# Fitting a nanobody to an ester cyclase

This ester cyclase from Actinomycetota poses a mixed chemical problem: hydrophobic side chains lie among acidic and other polar groups, so a binder must cover greasy surface without stranding charges away from water. The structures here are computed, and every outcome reflects a prediction rather than a measured affinity.

Target sequence: MLEAFVAEDVVEHQRGNSPGLDGVKAVANVLHRWMSDFSLTVEDVVVAGDVVWTRNRARGINTGSVMGLAPTNQPLEVDVFDVGRFENDKMVEHWGVADQLGLLLQVGFDPRTAGRQRA

Starting nanobody: QVQLQESGGGSVQAGGSLTLSCAASGYTLAVHIVGWFRQAPGKENEGVAAIGFTGRQKTYADSVKGRFTISRDNAKDTVYLRMNSLKPEDTAIYYCASRPPLIGPDSAPAYWGQGTQVTVSS

The two are predicted to dock like this:
């Protein structure tokens, strides 16, 4: 049923995501490799014409390696913002961003201080 | 304060018809994709039908195609499932669920109703 609401050739603007419907599926596979008990809940939504904006919360247990780091086996919780443009109820264009700093801090990496630790 | 409520369930003889309603309060369905799901005793939850937020895109499970029709009335924040030619196999608790049209990894619906029983006797 999901494929009925996403265009096969959906245009993806989020850096790190692959284009098309296959790219949407690939993101799901990565998230499931990073964590168990994964869930994504919609916290807020706004519609402006054919464009939909959502604030979402992703949750899970960090049981897989994230960006080469050892699993913490602790809960992860990350805000995720998505924007989609729709034609005839199908998403044809997507933008998105996640709280990547918050994610990295939770898995034990602070990029704001990593250079100082080496110095 | 945010609610999604099914109604219209009941008992019917095989070959009969029922129309289920799914009404939202505390938010508008006009921006949500809405789906109907069912769970028969001892079975897993099954997607039955879904409708896009404008009503133009509709999908159905193979087991109900040609018998069930999903529709929406956004002015009333209500989605309907018209069920014709009902079979004993359609006996289940029917749930509606809604989410905004953006599709996330596991696509779990954001809001669920409490369910309405449909019983189809031979």
């Amino acid at each position: 049923m999901l494929e009925a609401f996403v265009a096969e050739d959906v245009v993806e603007h989020q850096r790190g995501n692959s284009p098309g419907l296959d790219g949407v599926k690939a993101v799901a596979n990565v998230l499931h490799r990073w964590m168990s008990d994964f869930s994504l809940t919609v916290e807020d939504v706004v519609v402006a014409g054919d464009v939909v904006w959502t604030r979402n919360r992703a949750r899970g247990i960090n049981t897989g390696s994230v960006m080469g780091l050892a699993p913490t086996n602790q809960p992860l919780e990350v805000d995720v913002f998505d924007v989609g443009r729709f034609e005839n109820d199908k998403m044809v264009e997507h933008w998105g961003v996640a709280d990547q700093l918050g994610l990295l801090l939770q898995v034990g990496f602070d990029p704001r201080t990593a250079g100082r630790q080496r110095a | 304060q945010v609610q999604l409520q099914e109604s219209g369930g009941g008992s019917v003889q095989a070959g009969g018809s029922l129309t289920l309603s799914c009404a939202a309060s505390g938010y508008t369905l006009a921006v949500h994709i809405v789906g109907w799901f069912r769970q028969a005793p001892g079975k897993e939850n099954e997607g039955v039908a879904a409708i896009g937020f404008t009503g133009r895109q509709k999908t159905y499970a193979d087991s109900v195609k040609g018998r069930f029709t999903i529709s929406r009335d956004n002015a009333k924040d209500t989605v309907y499932l018209r069920m014709n030619s009902l079979k004993p196999e359609d006996t289940a608790i029917y749930y509606c669920a809604s989410r905004p049209p953006l599709i996330g990894p596991d696509s779990a619906p954001a809001y669920w109703g409490q369910g309405t029983q449909v019983t189809v006797s031979s």

Numbering is sequential along each chain and follows no antibody scheme. Each round mutates the running best and is compared with it.

## CDR2 and CDR3 against the target's loops and helices

Round 1 makes R56S in CDR2. The starting design has no reliable docked position, so Arg56 has no contacts to report. The mutation is predicted to improve binding and gives a new running best. Ser56 rests against target Asn88 and hydrogen-bonds to its backbone, while also bonding to target Asp89. A short hydroxyl side chain probably fits this loop better than a long, flexible arginine, despite the nearby negative charge.

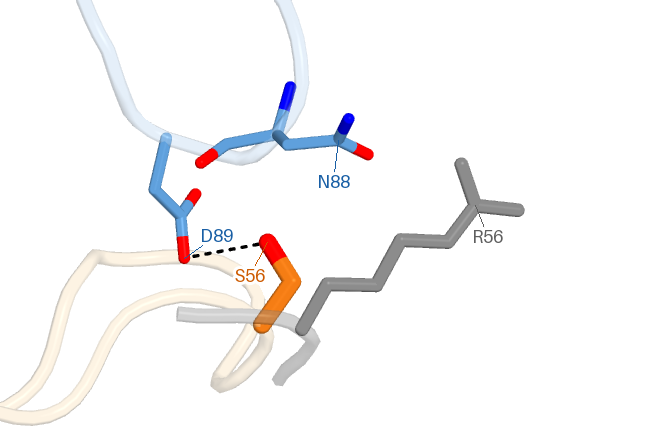
R56S, with the old side chain in gray, the new one in orange, and target Asn88 and Asp89 in blue. Dashes in these pictures mark polar contacts in a single prediction; the text goes by what most predictions agree on, which may be fewer bonds.

Round 2 pairs R99I and D106Y in CDR3. Arg99 only grazes target Leu2, as Asp106 does target Ala28 and His32. The modelled interaction gets stronger, and both mutations carry forward. Ile99 now packs against target Leu2, while Tyr106 lies on target Lys25 and Ala28 and makes a backbone hydrogen bond to His32. Binder Phe53 and Pro101 lose target Val52. Trading loosely engaged charges for packing surface plausibly helps, though neither mutation can take the credit alone.

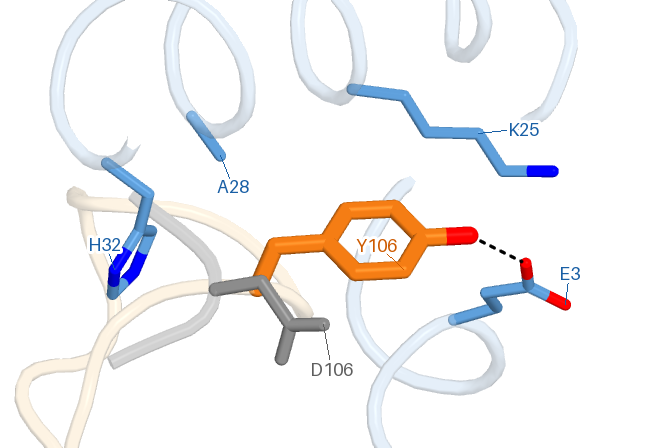
D106Y beside target Glu3, Lys25, Ala28 and His32.

Round 3 tries F53M in CDR2, where Phe53 contacts target Phe86 and bonds through its backbone to target Asp89. This is expected to help and is kept. Met53 has the same partners, so the contacts leave the gain unexplained.

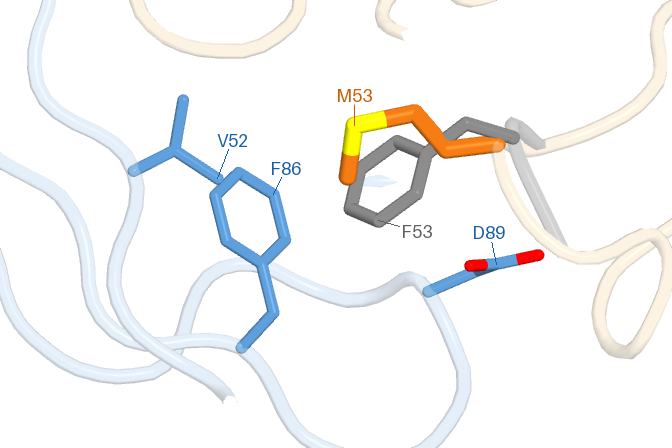
F53M with target Val52, Phe86 and Asp89.

## CDR3 between strands and helices

Round 4 makes L102V. Leu102 lies against target Val52, Thr54, Asp82, Val83, Gly84 and Phe86. Predicted binding is about the same, so leucine stays. Valine reaches the same residues, suggesting that either aliphatic shape serves this patch.

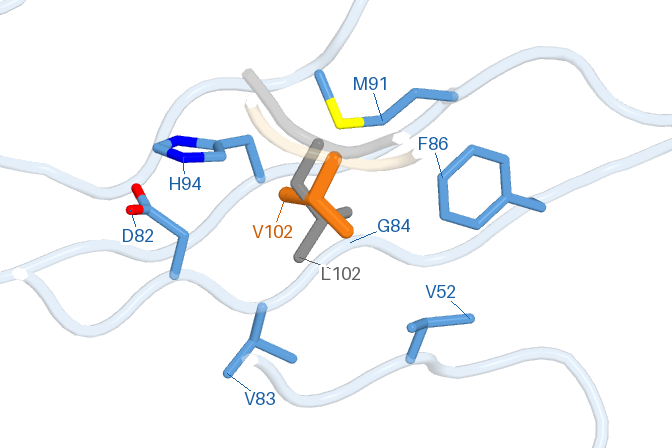
L102V among target Val52, Asp82, Val83, Gly84 and Phe86.

In round 5, I103L changes a residue that sits on target Leu40. The modelled interaction holds steady, and the running best keeps isoleucine. Leu103 just brushes target Leu40, Asp82 and His94, so moving the side chain's branch apparently offers no firmer seat.

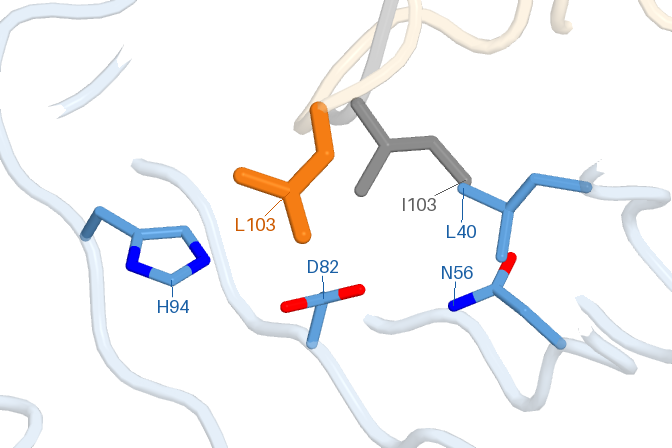
I103L near target Leu40, Asn56, Asp82 and His94.

Round 6 combines L102F and Y106F. Leu102 occupies the patch around target Val52 and Phe86, and Tyr106 at this stage leans on target Ala28. The pair is predicted to improve binding and joins the running best. Phe102 meets target Asp82, Met91 and His94, while Phe106 settles among target Glu3, Val6, Leu21, Val24 and Lys25. Binder Ile103 also gains target Val27, and binder His32 gains target Val42. The rings likely fill space along the strands and helices, but this round cannot separate their effects.

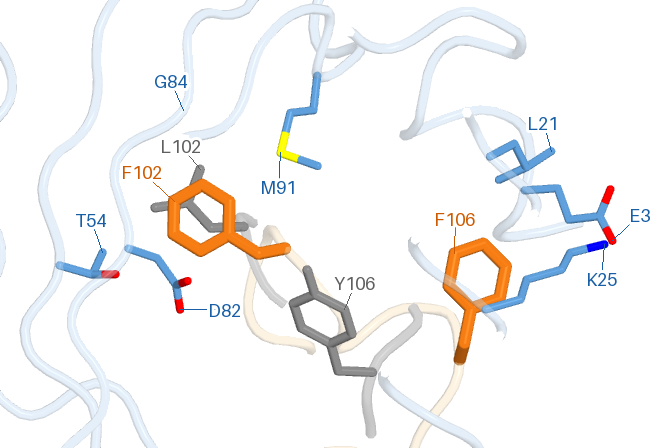
L102F and Y106F with target Glu3, Leu21, Lys25, Asp82 and Met91.

Round 7 applies F102V to the ring touching target Asp82, Met91 and His94. The modelled interaction gets weaker, so Phe102 stays. Valine keeps target Asp82 but swaps Met91 and His94 for Val52, Gly84 and Phe86. This single mutation shows that the ring contributes, probably by reaching surface that leucine and valine miss.

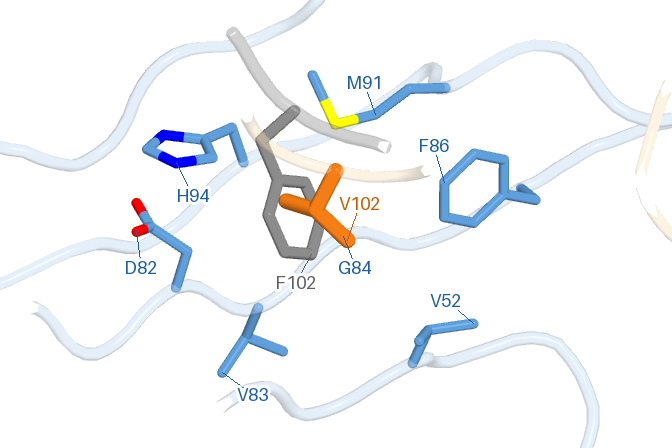
F102V amid target Val52, Asp82, Phe86, Met91 and His94.

## CDR2 beside the target's Asp89 loop

Round 8 makes Q57S. Gln57 touches target Phe5 and Asp89, with a backbone hydrogen bond to the latter. Little change in binding is expected, and glutamine remains. Ser57 preserves those contacts, although binder Ser56 loses some of its hold on the loop. The backbone may matter more than the side chain at position 57.

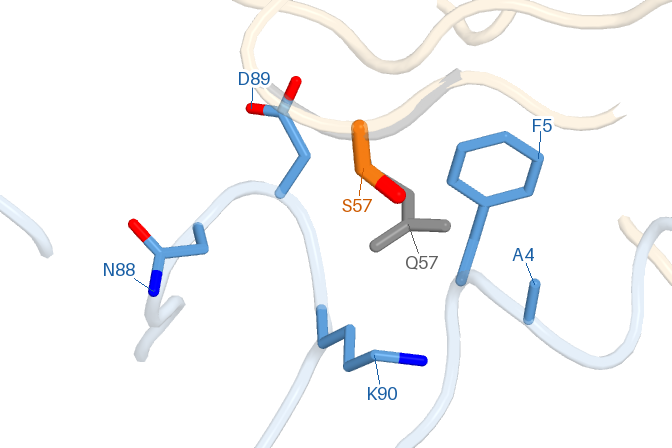
Q57S next to target Phe5, Asn88 and Asp89.

## The CDR3 rings and flank

Round 9 adds hydroxyls through F102Y and F106Y. Phe102 contacts target Asp82, Met91 and His94, and Phe106 contacts target Glu3, Val6, Leu21, Val24 and Lys25. The pair is predicted to impair binding and is dropped. Tyr102 gains hydrogen bonds to target Glu12 and Asn17, while Tyr106 loses target Val6 and picks up Ala28 and a backbone bond to His32. The new bonds may not repay the cost of taking the hydroxyls out of water.

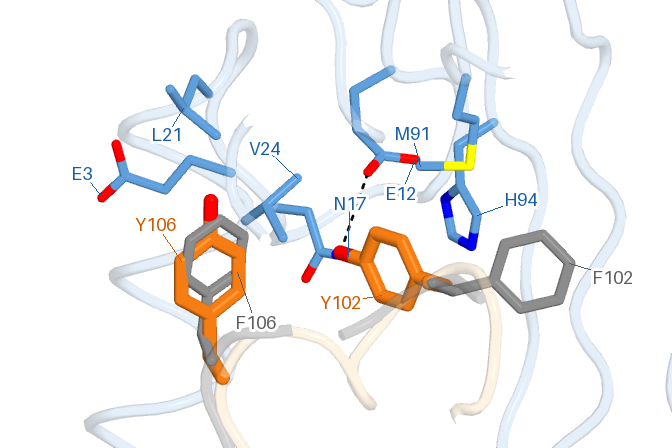
F102Y and F106Y with target Glu12, Asn17, Leu21, Val24 and His94.

Round 10 couples F106Y with A110L. Phe106 sits in the same helical site, and Ala110 touches target Thr41. This is expected to hurt badly, and neither mutation is kept. Tyr106 loses target Glu3, Val6 and Leu21 while gaining Ala28. Leu110 adds target Val42, which binder His32 loses. A poorly seated ring, crowding by leucine, or both could be responsible.

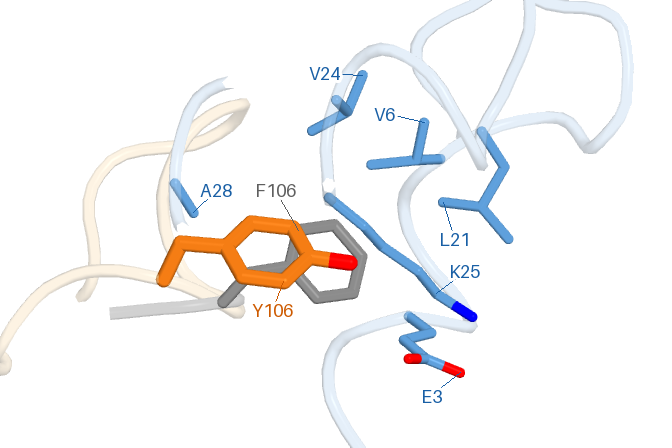
F106Y among target Glu3, Val6, Leu21, Val24, Lys25 and Ala28.

## CDR1 at the target's Phe5

Round 11 brings I33Y in CDR1 and T54S in CDR2. Ile33 rests on target Phe5, while Thr54 both packs against and hydrogen-bonds to target Asp89. The modelled interaction weakens, leaving the running best unchanged. Tyr33 still meets target Phe5, and Ser54 keeps the hydrogen bonds without the packing. The cost could come from tyrosine's bulk or the missing threonine methyl.

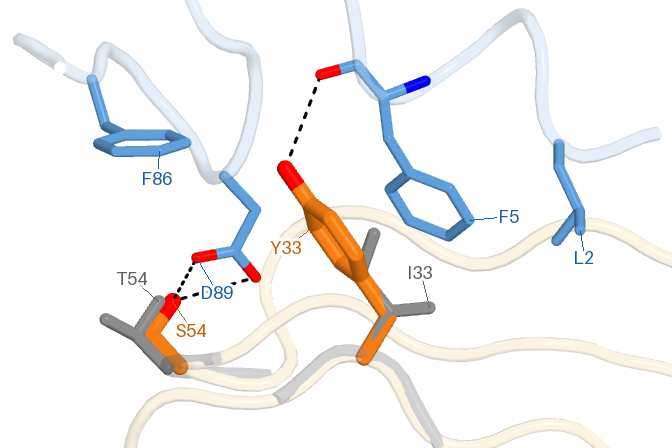
I33Y and T54S near target Leu2, Phe5, Phe86 and Asp89.

Round 12 uses I33G and A108G, removing the side chain on target Phe5 and a CDR3 methyl that skims target His32 and Phe38. Predicted binding hardly moves, and the pair is not adopted. Neither glycine holds a lasting contact, but binder Ile103 gains target Val24 and binder Ser107 trades packing on target His32 for a backbone bond. Either the removed side chains are dispensable or these adjustments compensate.

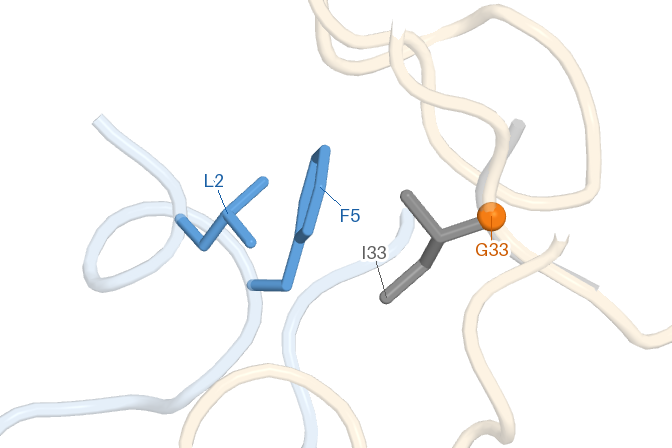
I33G beside target Leu2 and Phe5.

## The middle of CDR3 near the target's His94

Round 13 joins F102Y to A108R. Phe102 lies on target Asp82, Met91 and His94, and Ala108 lightly touches target His32 and Phe38. The expected effect is neutral, so the running best stands. Tyr102 keeps the ring's contacts and again bonds to target Glu12 and Asn17, while Arg108 only skims the surface. Tyrosine thus seems tolerable at 102, which points to F106Y as the likelier liability in round 9, without proving it.

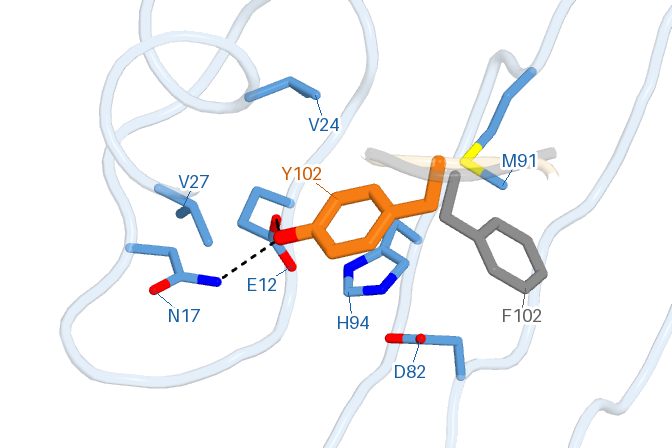
F102Y with target Glu12, Asn17, Asp82, Met91 and His94.

Round 14 makes Q57L, at the CDR2 contact with target Phe5 and Asp89, and F102P, at the ring on target Asp82, Met91 and His94. The modelled interaction gets far weaker, and both are discarded. The nanobody shifts, and Pro102 touches target Phe5, Val6 and Phe86 instead. Leu57 keeps its partners and adds target Lys90. Losing the ring and constraining the backbone with proline is a plausible cause, though Q57L may contribute.

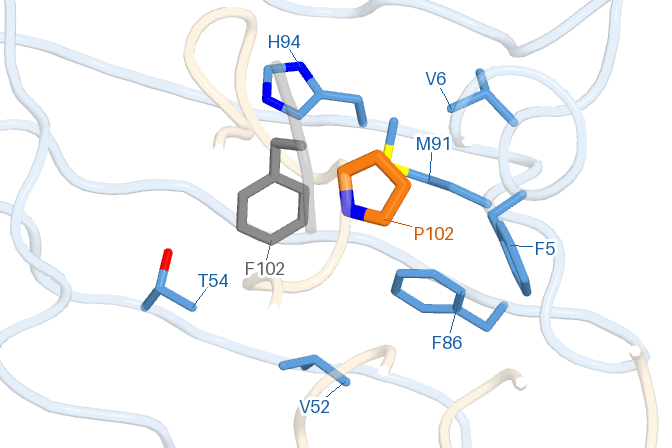
F102P among target Phe5, Val6, Phe86, Met91 and His94.

Round 15 tests I99L with I103F. Ile99 contacts target Leu2, and Ile103 sits among target Val27, Ala28, Phe38 and Leu40. The combination is expected to hurt, so both isoleucines stay. Leu99 retains its partner, whereas Phe103 keeps target Val27 but exchanges the others for Val24 and His94. The ring may be too large for isoleucine's niche, although its effect is not isolated.

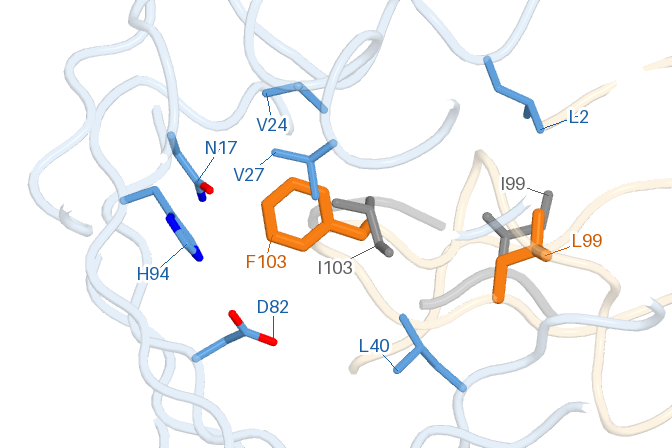
I103F and I99L near target Leu2, Val24, Val27, Leu40 and His94.

## What this target wants from a binder

The overall best is the round 6 design, carrying F53M, R56S, R99I, L102F and D106F. It is predicted to bind far better than the start, with moderate confidence in the modelled interface.

Final nanobody: QVQLQESGGGSVQAGGSLTLSCAASGYTLAVHIVGWFRQAPGKENEGVAAIGMTGSQKTYADSVKGRFTISRDNAKDTVYLRMNSLKPEDTAIYYCASIPPFIGPFSAPAYWGQGTQVTVSS

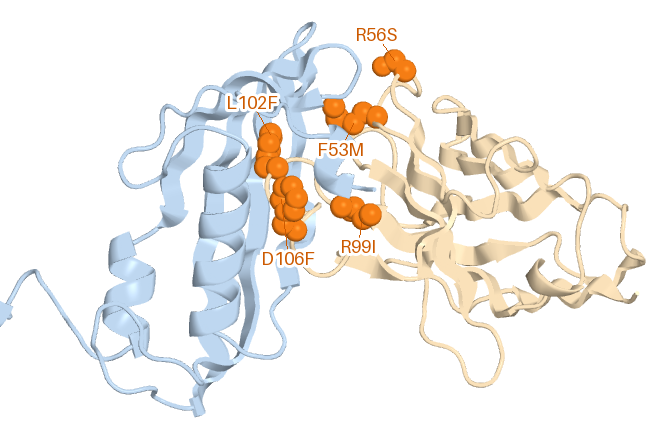
The final complex, with the target in pale blue, the binder in pale orange, and side chains that differ from the start as orange spheres.

The predictions favor a polar grip from CDR2 and hydrophobic packing from CDR3. Binder residues 53 to 57 hydrogen-bond to the target's Asn88–Asp89 loop, with serine preferred over arginine at 56 and methionine over phenylalanine at 53.

In CDR3, they favor an aromatic ring at 102 against target Asp82, Met91 and His94. Combined mutations give less direct support for phenylalanine at 106 near target Val6, Leu21 and Val24, and for aliphatic side chains at 99 and 103, against target Leu2 and Leu40 respectively. Binder positions 57 and 108 appear more permissive.

The predictions argue against replacing the ring at 102 with valine. Proline at 102, phenylalanine at 103, tyrosine in place of Phe106, and the I33Y and T54S pair are also best avoided, though the evidence for each comes from a double mutant.